# Mutations in an antibody Fv designed against a glutathione transferase

The target is a glutathione transferase from Strongyloidea.

Target sequence, possibly a single domain: MQDKLFKEVFLPARDKFFGFMTKFLKESKSGYLVGDSLTFADLYLAETSAEFAKDFPSTYDGFPEVKAHAEKIRSIPALKKWIETRPVTKF

Starting Fv, with the heavy chain (HC) and light chain (LC) each numbered sequentially: VH: EVQLVQSGAEVKKPGSSVKVSCKASGGTFSLDVISWVRQAPGQGLEWMGVILILLDITNYAQKFQGRVTITADESTSTAYMELSSLRSEDTAVYYCARLVFDEEHGAFQTYWGQGTLVTVSS VL: NFMLTQPHSVSESPGKTVTISCTRSMGGSGLHLLQWYQQRPGSAPTTVIYDDSNRPSGVPDRFSGSIDSSSNSASLTISGLKTEDEADYYCQSWKVSYLLMVFGGGTKLTVL

This is the structural model for those sequences.
Amino acid sequence: MQDKLFKEVFLPARDKFFGFMTKFLKESKSGYLVGDSLTFADLYLAETSAEFAKDFPSTYDGFPEVKAHAEKIRSIPALKKWIETRPVTKF
Amino acid sequence: EVQLVQSGAEVKKPGSSVKVSCKASGGTFSLDVISWVRQAPGQGLEWMGVILILLDITNYAQKFQGRVTITADESTSTAYMELSSLRSEDTAVYYCARLVFDEEHGAFQTYWGQGTLVTVSS
Amino acid sequence: NFMLTQPHSVSESPGKTVTISCTRSMGGSGLHLLQWYQQRPGSAPTTVIYDDSNRPSGVPDRFSGSIDSSSNSASLTISGLKTEDEADYYCQSWKVSYLLMVFGGGTKLTVL
Repeated sequence: MQDKLFKEVFLPARDKFFGFMTKFLKESKSGYLVGDSLTFADLYLAETSAEFAKDFPSTYDGFPEVKAHAEKIRSIPALKKWIETRPVTKF
Repeated sequence: EVQLVQSGAEVKKPGSSVKVSCKASGGTFSLDVISWVRQAPGQGLEWMGVILILLDITNYAQKFQGRVTITADESTSTAYMELSSLRSEDTAVYYCARLVFDEEHGAFQTYWGQGTLVTVSS
Repeated sequence: NFMLTQPHSVSESPGKTVTISCTRSMGGSGLHLLQWYQQRPGSAPTTVIYDDSNRPSGVPDRFSGSIDSSSNSASLTISGLKTEDEADYYCQSWKVSYLLMVFGGGTKLTVL
């Protein structure tokens, strides 16, 4: 079901936010948002974008740098362990 | 070396506001997150809110929404928490806390400020 | 929101071992960036375990932390208990995508 809120509210906000994040990522030499080491901002971007992508497969369309970043961060062993071991819950 | 130094104790009247400062040193201030947590006498730790400085994004606990404002000044490496419309039940020790990435262990560690006692009395 | 549940109090004799539990409930799963704090009376909290099982410099190796993903819980274990370990202990986790910090209710450790 395509929600009117999704197309009119969430997608424009996603475009603005990911557009802003793309500027950081294009300037990055390390693949992190800033500098050469992980920061909390990297976790925030990777987790929010991955959470959107679960519900909306087109989340990364037009934002390949944000997609690559999410894949890099979620492959970090400590973070990957949490993702792989999450129990399935109903709510 | 990561350190957080908070402003001194304050005595406030009901209905007024308080603004507590938290000066960070060590690491890179803009890259991490600053949380504000309070503790009333004899009680546990109560989260108030957080700022992700790089992105200028805040989130506040529902209990404090509308009364709390968290800000940061990158030029002085200082975070602020302002709580308005003070009541006697706002008497507590207010802490800032900073989550910092430890590259050696690939892990995030919390560092705590020393606390600021705010007493609200008529 | 989810909750972190800790026992209200635990006690044990000097030299023995104690384990303090921290269980996530009321929605979702995972204990991200889990921290354990020690708070002695009149003092600020200090971190004794970070990001599941790491010890800050200066914390004795008799403090250890672990995660049990199948039970959605964390444990702080203190072996060789000393009277100086008597304190309140808090677990804390993040819901990162919500920028949300969640504390356990705290556990008072008494060392007889």

The structures and outcomes described here are all computed predictions, with no binding measurements behind them.

1. The mutation LC D51I, in CDR-L2, ranks worse than the starting design. The aspartate lies against target Trp82, and although isoleucine might seem a natural partner for an indole ring, this candidate cannot be placed on the target reliably. The contacts leave the loss unexplained.

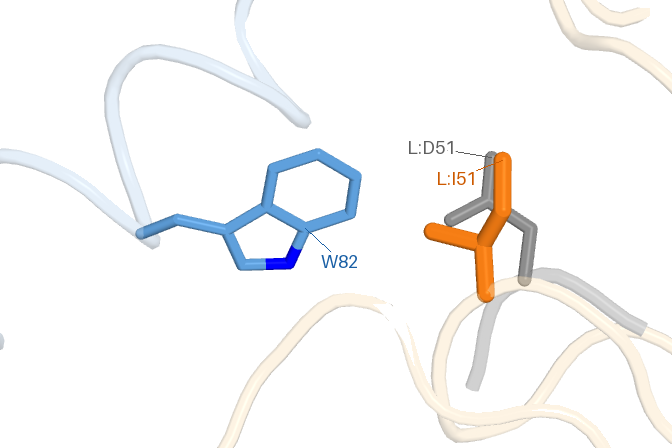
LC D51I overlaid on the earlier pose beside target Trp82, with the old side chain in gray, the new one in orange and the target in blue. Only one of the repeated predictions is pictured each time, with dashes for its possible hydrogen bonds; the description keeps to bonds found in a majority of the models.

2. With HC L55Y, in CDR-H2, predicted affinity decreases sharply. The leucine rests on target Phe17 and Tyr44, both helical aromatic residues. No dependable binding geometry emerges for the tyrosine, whose larger, hydroxyl-bearing ring may fit this hydrophobic patch poorly.

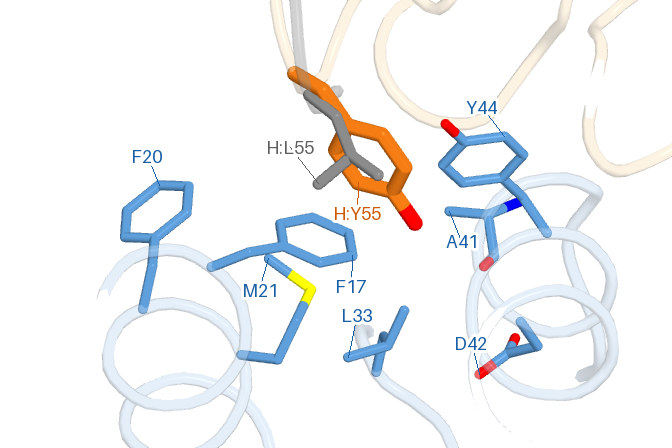
HC L55Y overlaid on the earlier pose, among target Phe17, Met21, Ala41 and Tyr44.

3. The neighbouring mutation HC L54F ranks far worse than the starting design. HC Leu54 makes nonpolar contact with target Phe24 and Val34. Phenylalanine preserves that character, which suggests a problem of size or shape, although the modelled complex is too uncertain to show one.

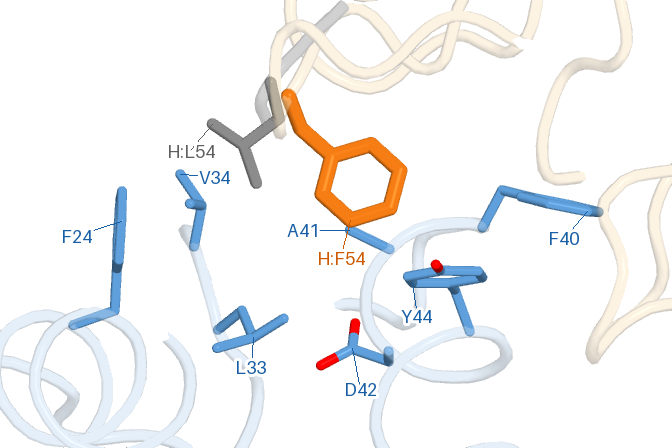
HC L54F overlaid on the earlier pose, near target Phe24, Leu33, Val34 and Phe40.

4. Combining LC W94Y and LC V96I in CDR-L3 decreases predicted affinity. LC Trp94 meets target Phe40, while LC Val96 sits against target Phe40, Leu43 and Glu47. Both substitutions are conservative, yet neither new side chain can be located with confidence, and either could be responsible.

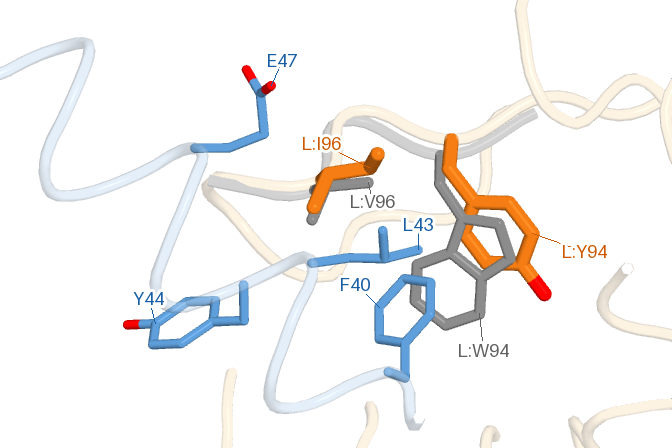
LC W94Y and LC V96I with target Phe40, Leu43, Tyr44 and Glu47.

5. A candidate carrying HC L31K in CDR-H1 and LC L31W in CDR-L1 ranks far worse. The HC leucine covers target Val34 and Thr39, whereas the LC leucine only grazes target Trp82. A charge on a largely nonpolar contact could be costly, as could the bulk of tryptophan, but there is no trustworthy pose against which to check either idea.

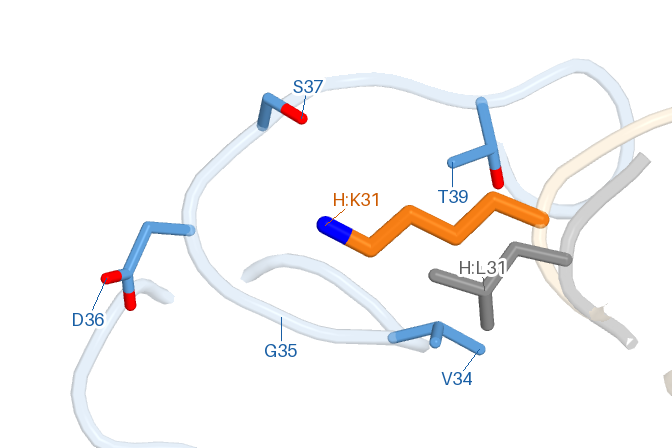
HC L31K beside target Val34, Asp36, Ser37 and Thr39.

6. Predicted affinity decreases with LC L33F, in CDR-L1. The leucine reaches target Phe40, Leu43 and Trp82, spanning separate helical stretches. A rigid ring may fit among them less readily than a branched aliphatic chain, though the position of the phenylalanine is unresolved.

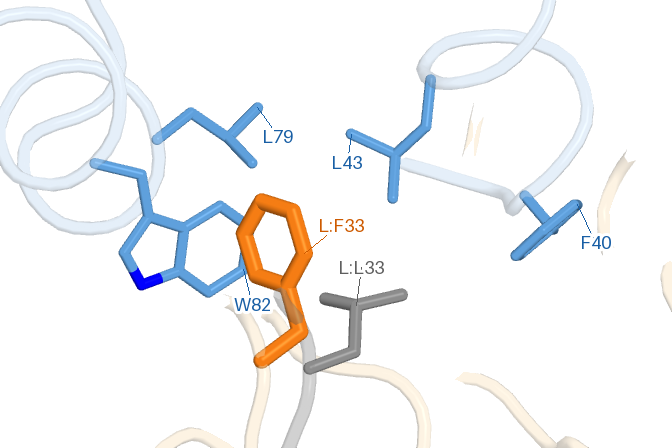
LC L33F overlaid on the earlier pose, with target Phe40, Leu43, Leu79 and Trp82.

7. Together, HC L99V in CDR-H3 and LC L99F in CDR-L3 rank far worse. Both leucines contact target Phe40, and the LC residue also reaches target Tyr44. Shortening one while enlarging the other plausibly upsets the fit around these rings. The candidate yields no reliable complex, and the two effects cannot be separated.

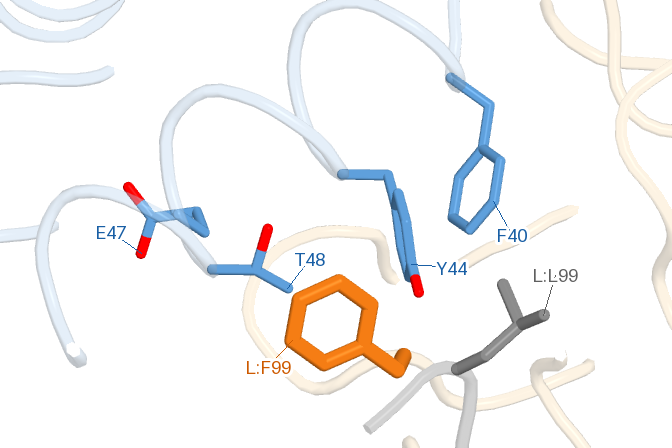
LC L99F with target Phe40, Tyr44, Glu47 and Thr48.

8. Pairing HC V33I in CDR-H1 with LC G27Y in CDR-L1 decreases predicted affinity. HC Val33 is another partner of target Phe40, while LC Gly27 has no persistent target contact. The new arrangement is uncertain, so crowding by isoleucine and the loss of glycine's backbone freedom both remain possible causes.

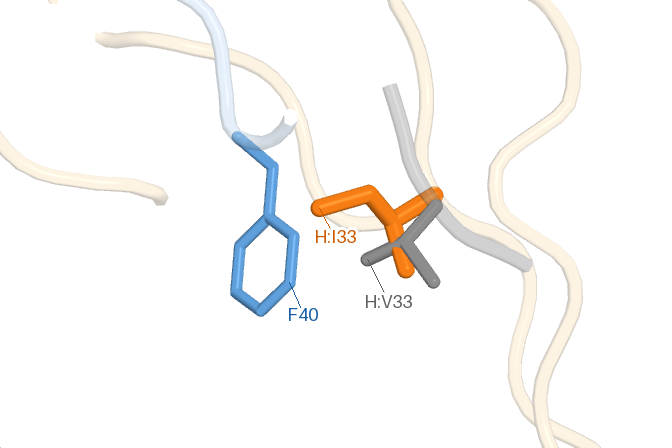
HC V33I overlaid on the earlier pose, next to target Phe40.

9. The candidate with HC F108Y in CDR-H3 and LC V96L in CDR-L3 ranks worse, leaving the starting Fv as the best design so far. HC Phe108 lies across target Leu38, Thr39, Phe40 and Leu43, sharing the latter two with LC Val96. This cluster may not accommodate an added hydroxyl or a longer aliphatic chain, but neither replacement is placed securely enough to tell.

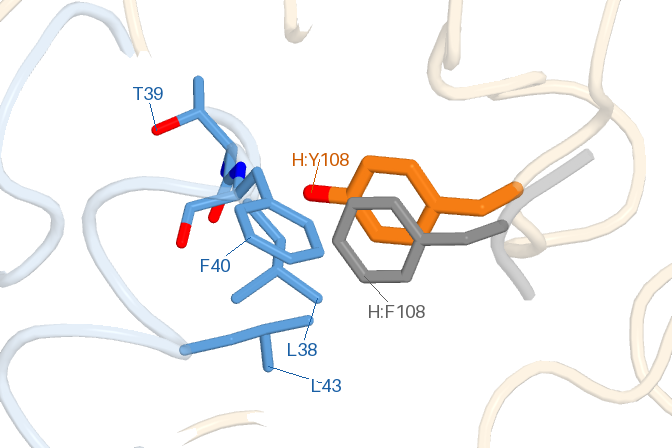
HC F108Y with target Leu38, Thr39, Phe40 and Leu43.

10. With HC F101H in CDR-H3 and LC L31N in CDR-L1, predicted affinity increases greatly, and both mutations are carried forward. The histidine keeps the phenylalanine's contact with target Leu38 and adds a hydrogen bond to its backbone. Where the LC leucine merely brushed target Trp82, the asparagine lies against target Glu47 and Lys81, hydrogen bonding to the glutamate through both backbone and side chain. The Fv also shifts, gaining a backbone hydrogen bond between LC Gly30 and target Trp82 and a salt bridge between LC Lys95 and target Glu51. Better polar pairing probably contributes, although neither mutation can be credited alone.

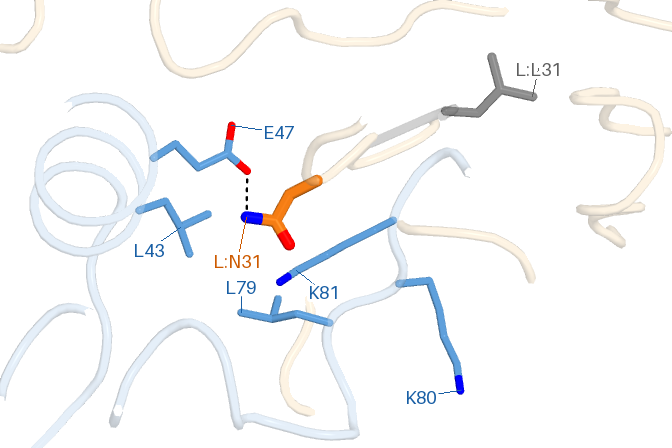
LC L31N near target Leu43, Glu47 and Lys81, with the previous binder overlaid on the new pose.

11. A further change at the same CDR-H3 position, HC H101V, ranks better and becomes the best design so far. Valine gives up the hydrogen bond to target Leu38 and makes only marginal contact with it, while HC Glu103 recovers a hydrogen bond to target Ser37 seen in the starting design. The histidine's bond is therefore dispensable. A small, branched residue may favor a more suitable loop conformation, but the contacts explain the gain only partly.

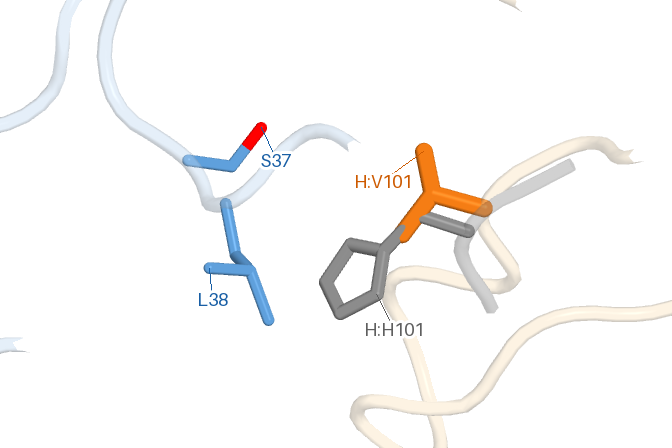
HC H101V beside target Ser37 and Leu38.

12. Introducing HC E103F, also in CDR-H3, decreases predicted affinity steeply. The glutamate touches target Ser37 and hydrogen bonds to it. Phenylalanine has no side-chain group able to make that bond, and the candidate lacks a well-defined pose, suggesting that this target loop prefers a polar partner here.

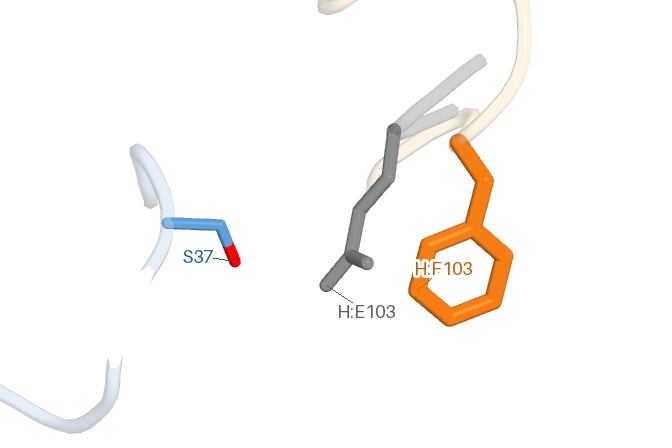
HC E103F overlaid on the earlier pose, next to target Ser37.

13. The CDR-L3 pair LC W94L and LC Y98R ranks better, and both mutations are retained. Leucine keeps the tryptophan's contact with target Phe40, so an aromatic ring is not required there. The tyrosine had only a glancing contact with target Glu51, and the arginine finds no consistent partner. As the pose shifts, HC Val101 settles against target Leu38, and LC Asn31 regains a hydrogen bond to target Glu47 and reaches target Arg86. In exchange, LC Arg24 and LC Gly30 lose interactions with target Trp82, and the LC Lys95 salt bridge disappears. The benefit may come from this overall repositioning and cannot be assigned to either mutation.

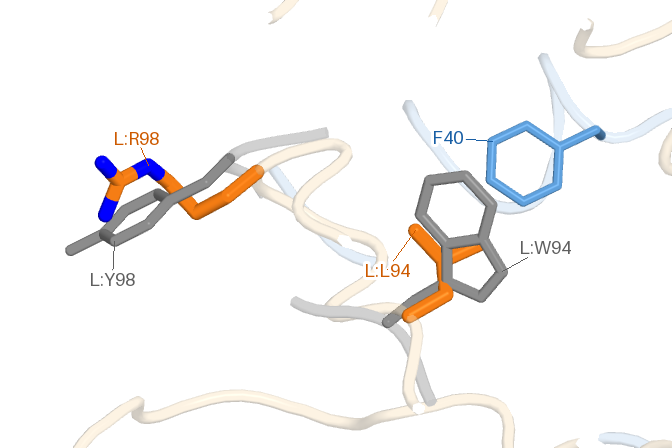
LC W94L and LC Y98R with target Phe40, the previous binder overlaid on the new pose.

14. When LC V96S and LC S97D are made in the same loop, the candidate ranks far worse than the best design so far. The valine contacts target Phe40, Leu43, Glu47 and Trp82, of which the new serine keeps only Leu43. LC Ser97 hydrogen bonds to target Glu51, whereas aspartate lies against target Glu47, Thr48 and Glu51, bringing its negative charge close to the last of these. The Fv moves, and LC Asn31 loses its hydrogen bond and packing. Reduced hydrophobic contact and charge repulsion probably outweigh the new interactions, which include a hydrogen bond from LC Ser29 to target Lys54.

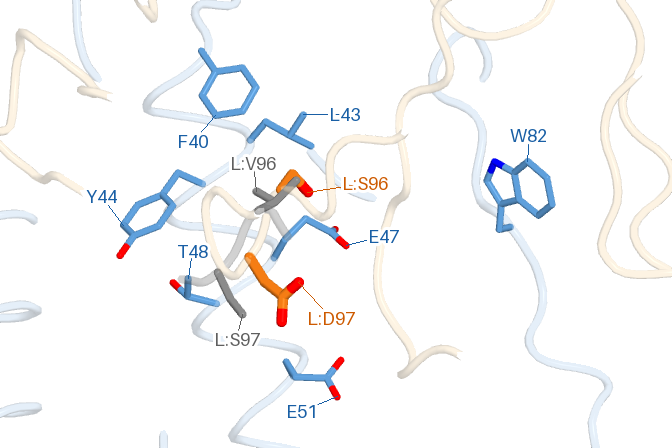
LC V96S and LC S97D with target Phe40, Leu43, Glu47, Glu51 and Trp82.

15. The CDR-H3 mutation HC E103N leaves predicted affinity essentially unchanged and is not carried forward. Asparagine trades the glutamate's hydrogen bond to target Ser37 for one to the backbone of target Leu38. Taken with candidate 12, this suggests that hydrogen bonding to the loop matters more than negative charge.

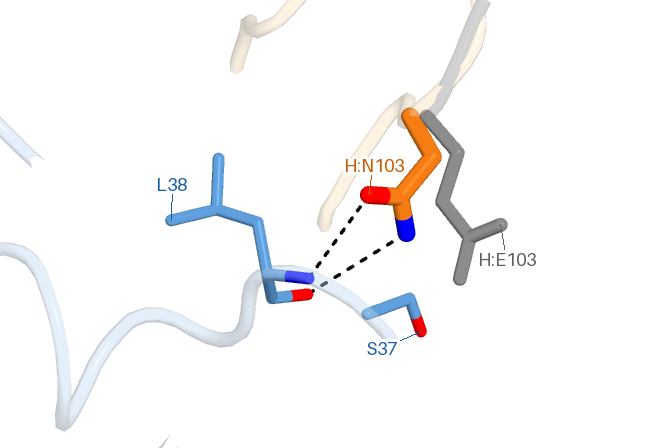
HC E103N beside target Ser37 and Leu38.

16. A candidate with LC G28W and LC G30E, both in CDR-L1, ranks worse. The glycines only skim target Lys90 and Glu51, respectively, while the tryptophan rests on target Pro87 and the glutamate on target Ile83. However, LC Asn31 loses its hydrogen bond to target Glu47 and its contacts with target Trp82 and Arg86. One or both glycines may allow the loop shape that positions this asparagine.

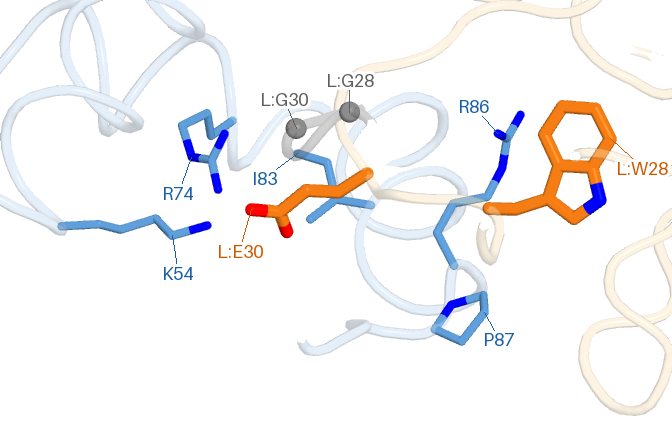
LC G28W and LC G30E near target Lys54, Ile83, Arg86 and Pro87, with the previous binder overlaid on the new pose.

17. HC L55Y, now made in CDR-H2 of the best design so far, ranks far worse, as it did in candidate 2. Here the leucine contacts target Met21, Ala41 and Tyr44. Tyrosine keeps the latter two and hydrogen bonds to the alanine's backbone, but loses the methionine. HC Leu52 also parts from target Ala41, and HC Leu54 from target Val34. The added bond apparently cannot compensate for disturbed packing along the loop.

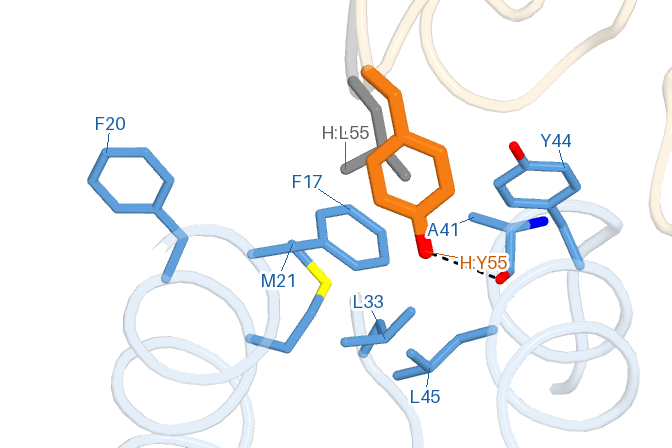
HC L55Y among target Phe17, Met21, Ala41 and Tyr44.

The best design overall is candidate 13, which carries HC F101V, LC L31N, LC W94L and LC Y98R. It ranks far better than the starting Fv, and its interface is predicted with confidence.

Its sequence is: VH: EVQLVQSGAEVKKPGSSVKVSCKASGGTFSLDVISWVRQAPGQGLEWMGVILILLDITNYAQKFQGRVTITADESTSTAYMELSSLRSEDTAVYYCARLVVDEEHGAFQTYWGQGTLVTVSS VL: NFMLTQPHSVSESPGKTVTISCTRSMGGSGNHLLQWYQQRPGSAPTTVIYDDSNRPSGVPDRFSGSIDSSSNSASLTISGLKTEDEADYYCQSLKVSRLLMVFGGGTKLTVL

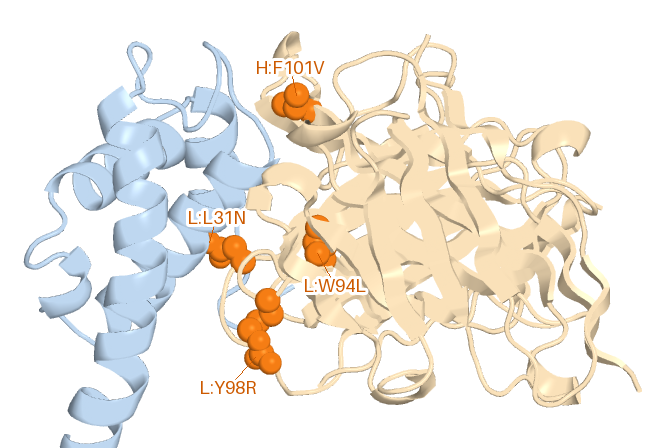
The whole final complex, with the target in pale blue, the binder in pale orange and the side chains that differ from the start as orange spheres.

The predictions favor a binder that surrounds target Phe40, Leu43 and Tyr44 with closely fitted hydrophobic side chains. HC Val33, Leu52, Leu55, Ile57, Leu99 and Phe108 supply these together with LC Leu33, Leu94, Val96 and Leu99, while HC Leu31 and Leu54 cover target Val34. Most are aliphatic, and valine is also preferred to histidine at HC position 101, next to target Leu38.

Around this core, the models favor polar partners: LC Asn31 for target Glu47, LC Ser29 and Ser97 for target Glu51, LC Asp52 for target Arg86, and glutamate or asparagine at HC position 103 for the target loop at Ser37 and Leu38. They disfavor the aromatic replacements tried at HC positions 54, 55 and 103 and LC position 33, as well as isoleucine at LC position 51. Less directly, since the evidence comes from paired mutations, they favor keeping LC Val96 and the CDR-L1 glycines and avoiding an acidic side chain beside target Glu51.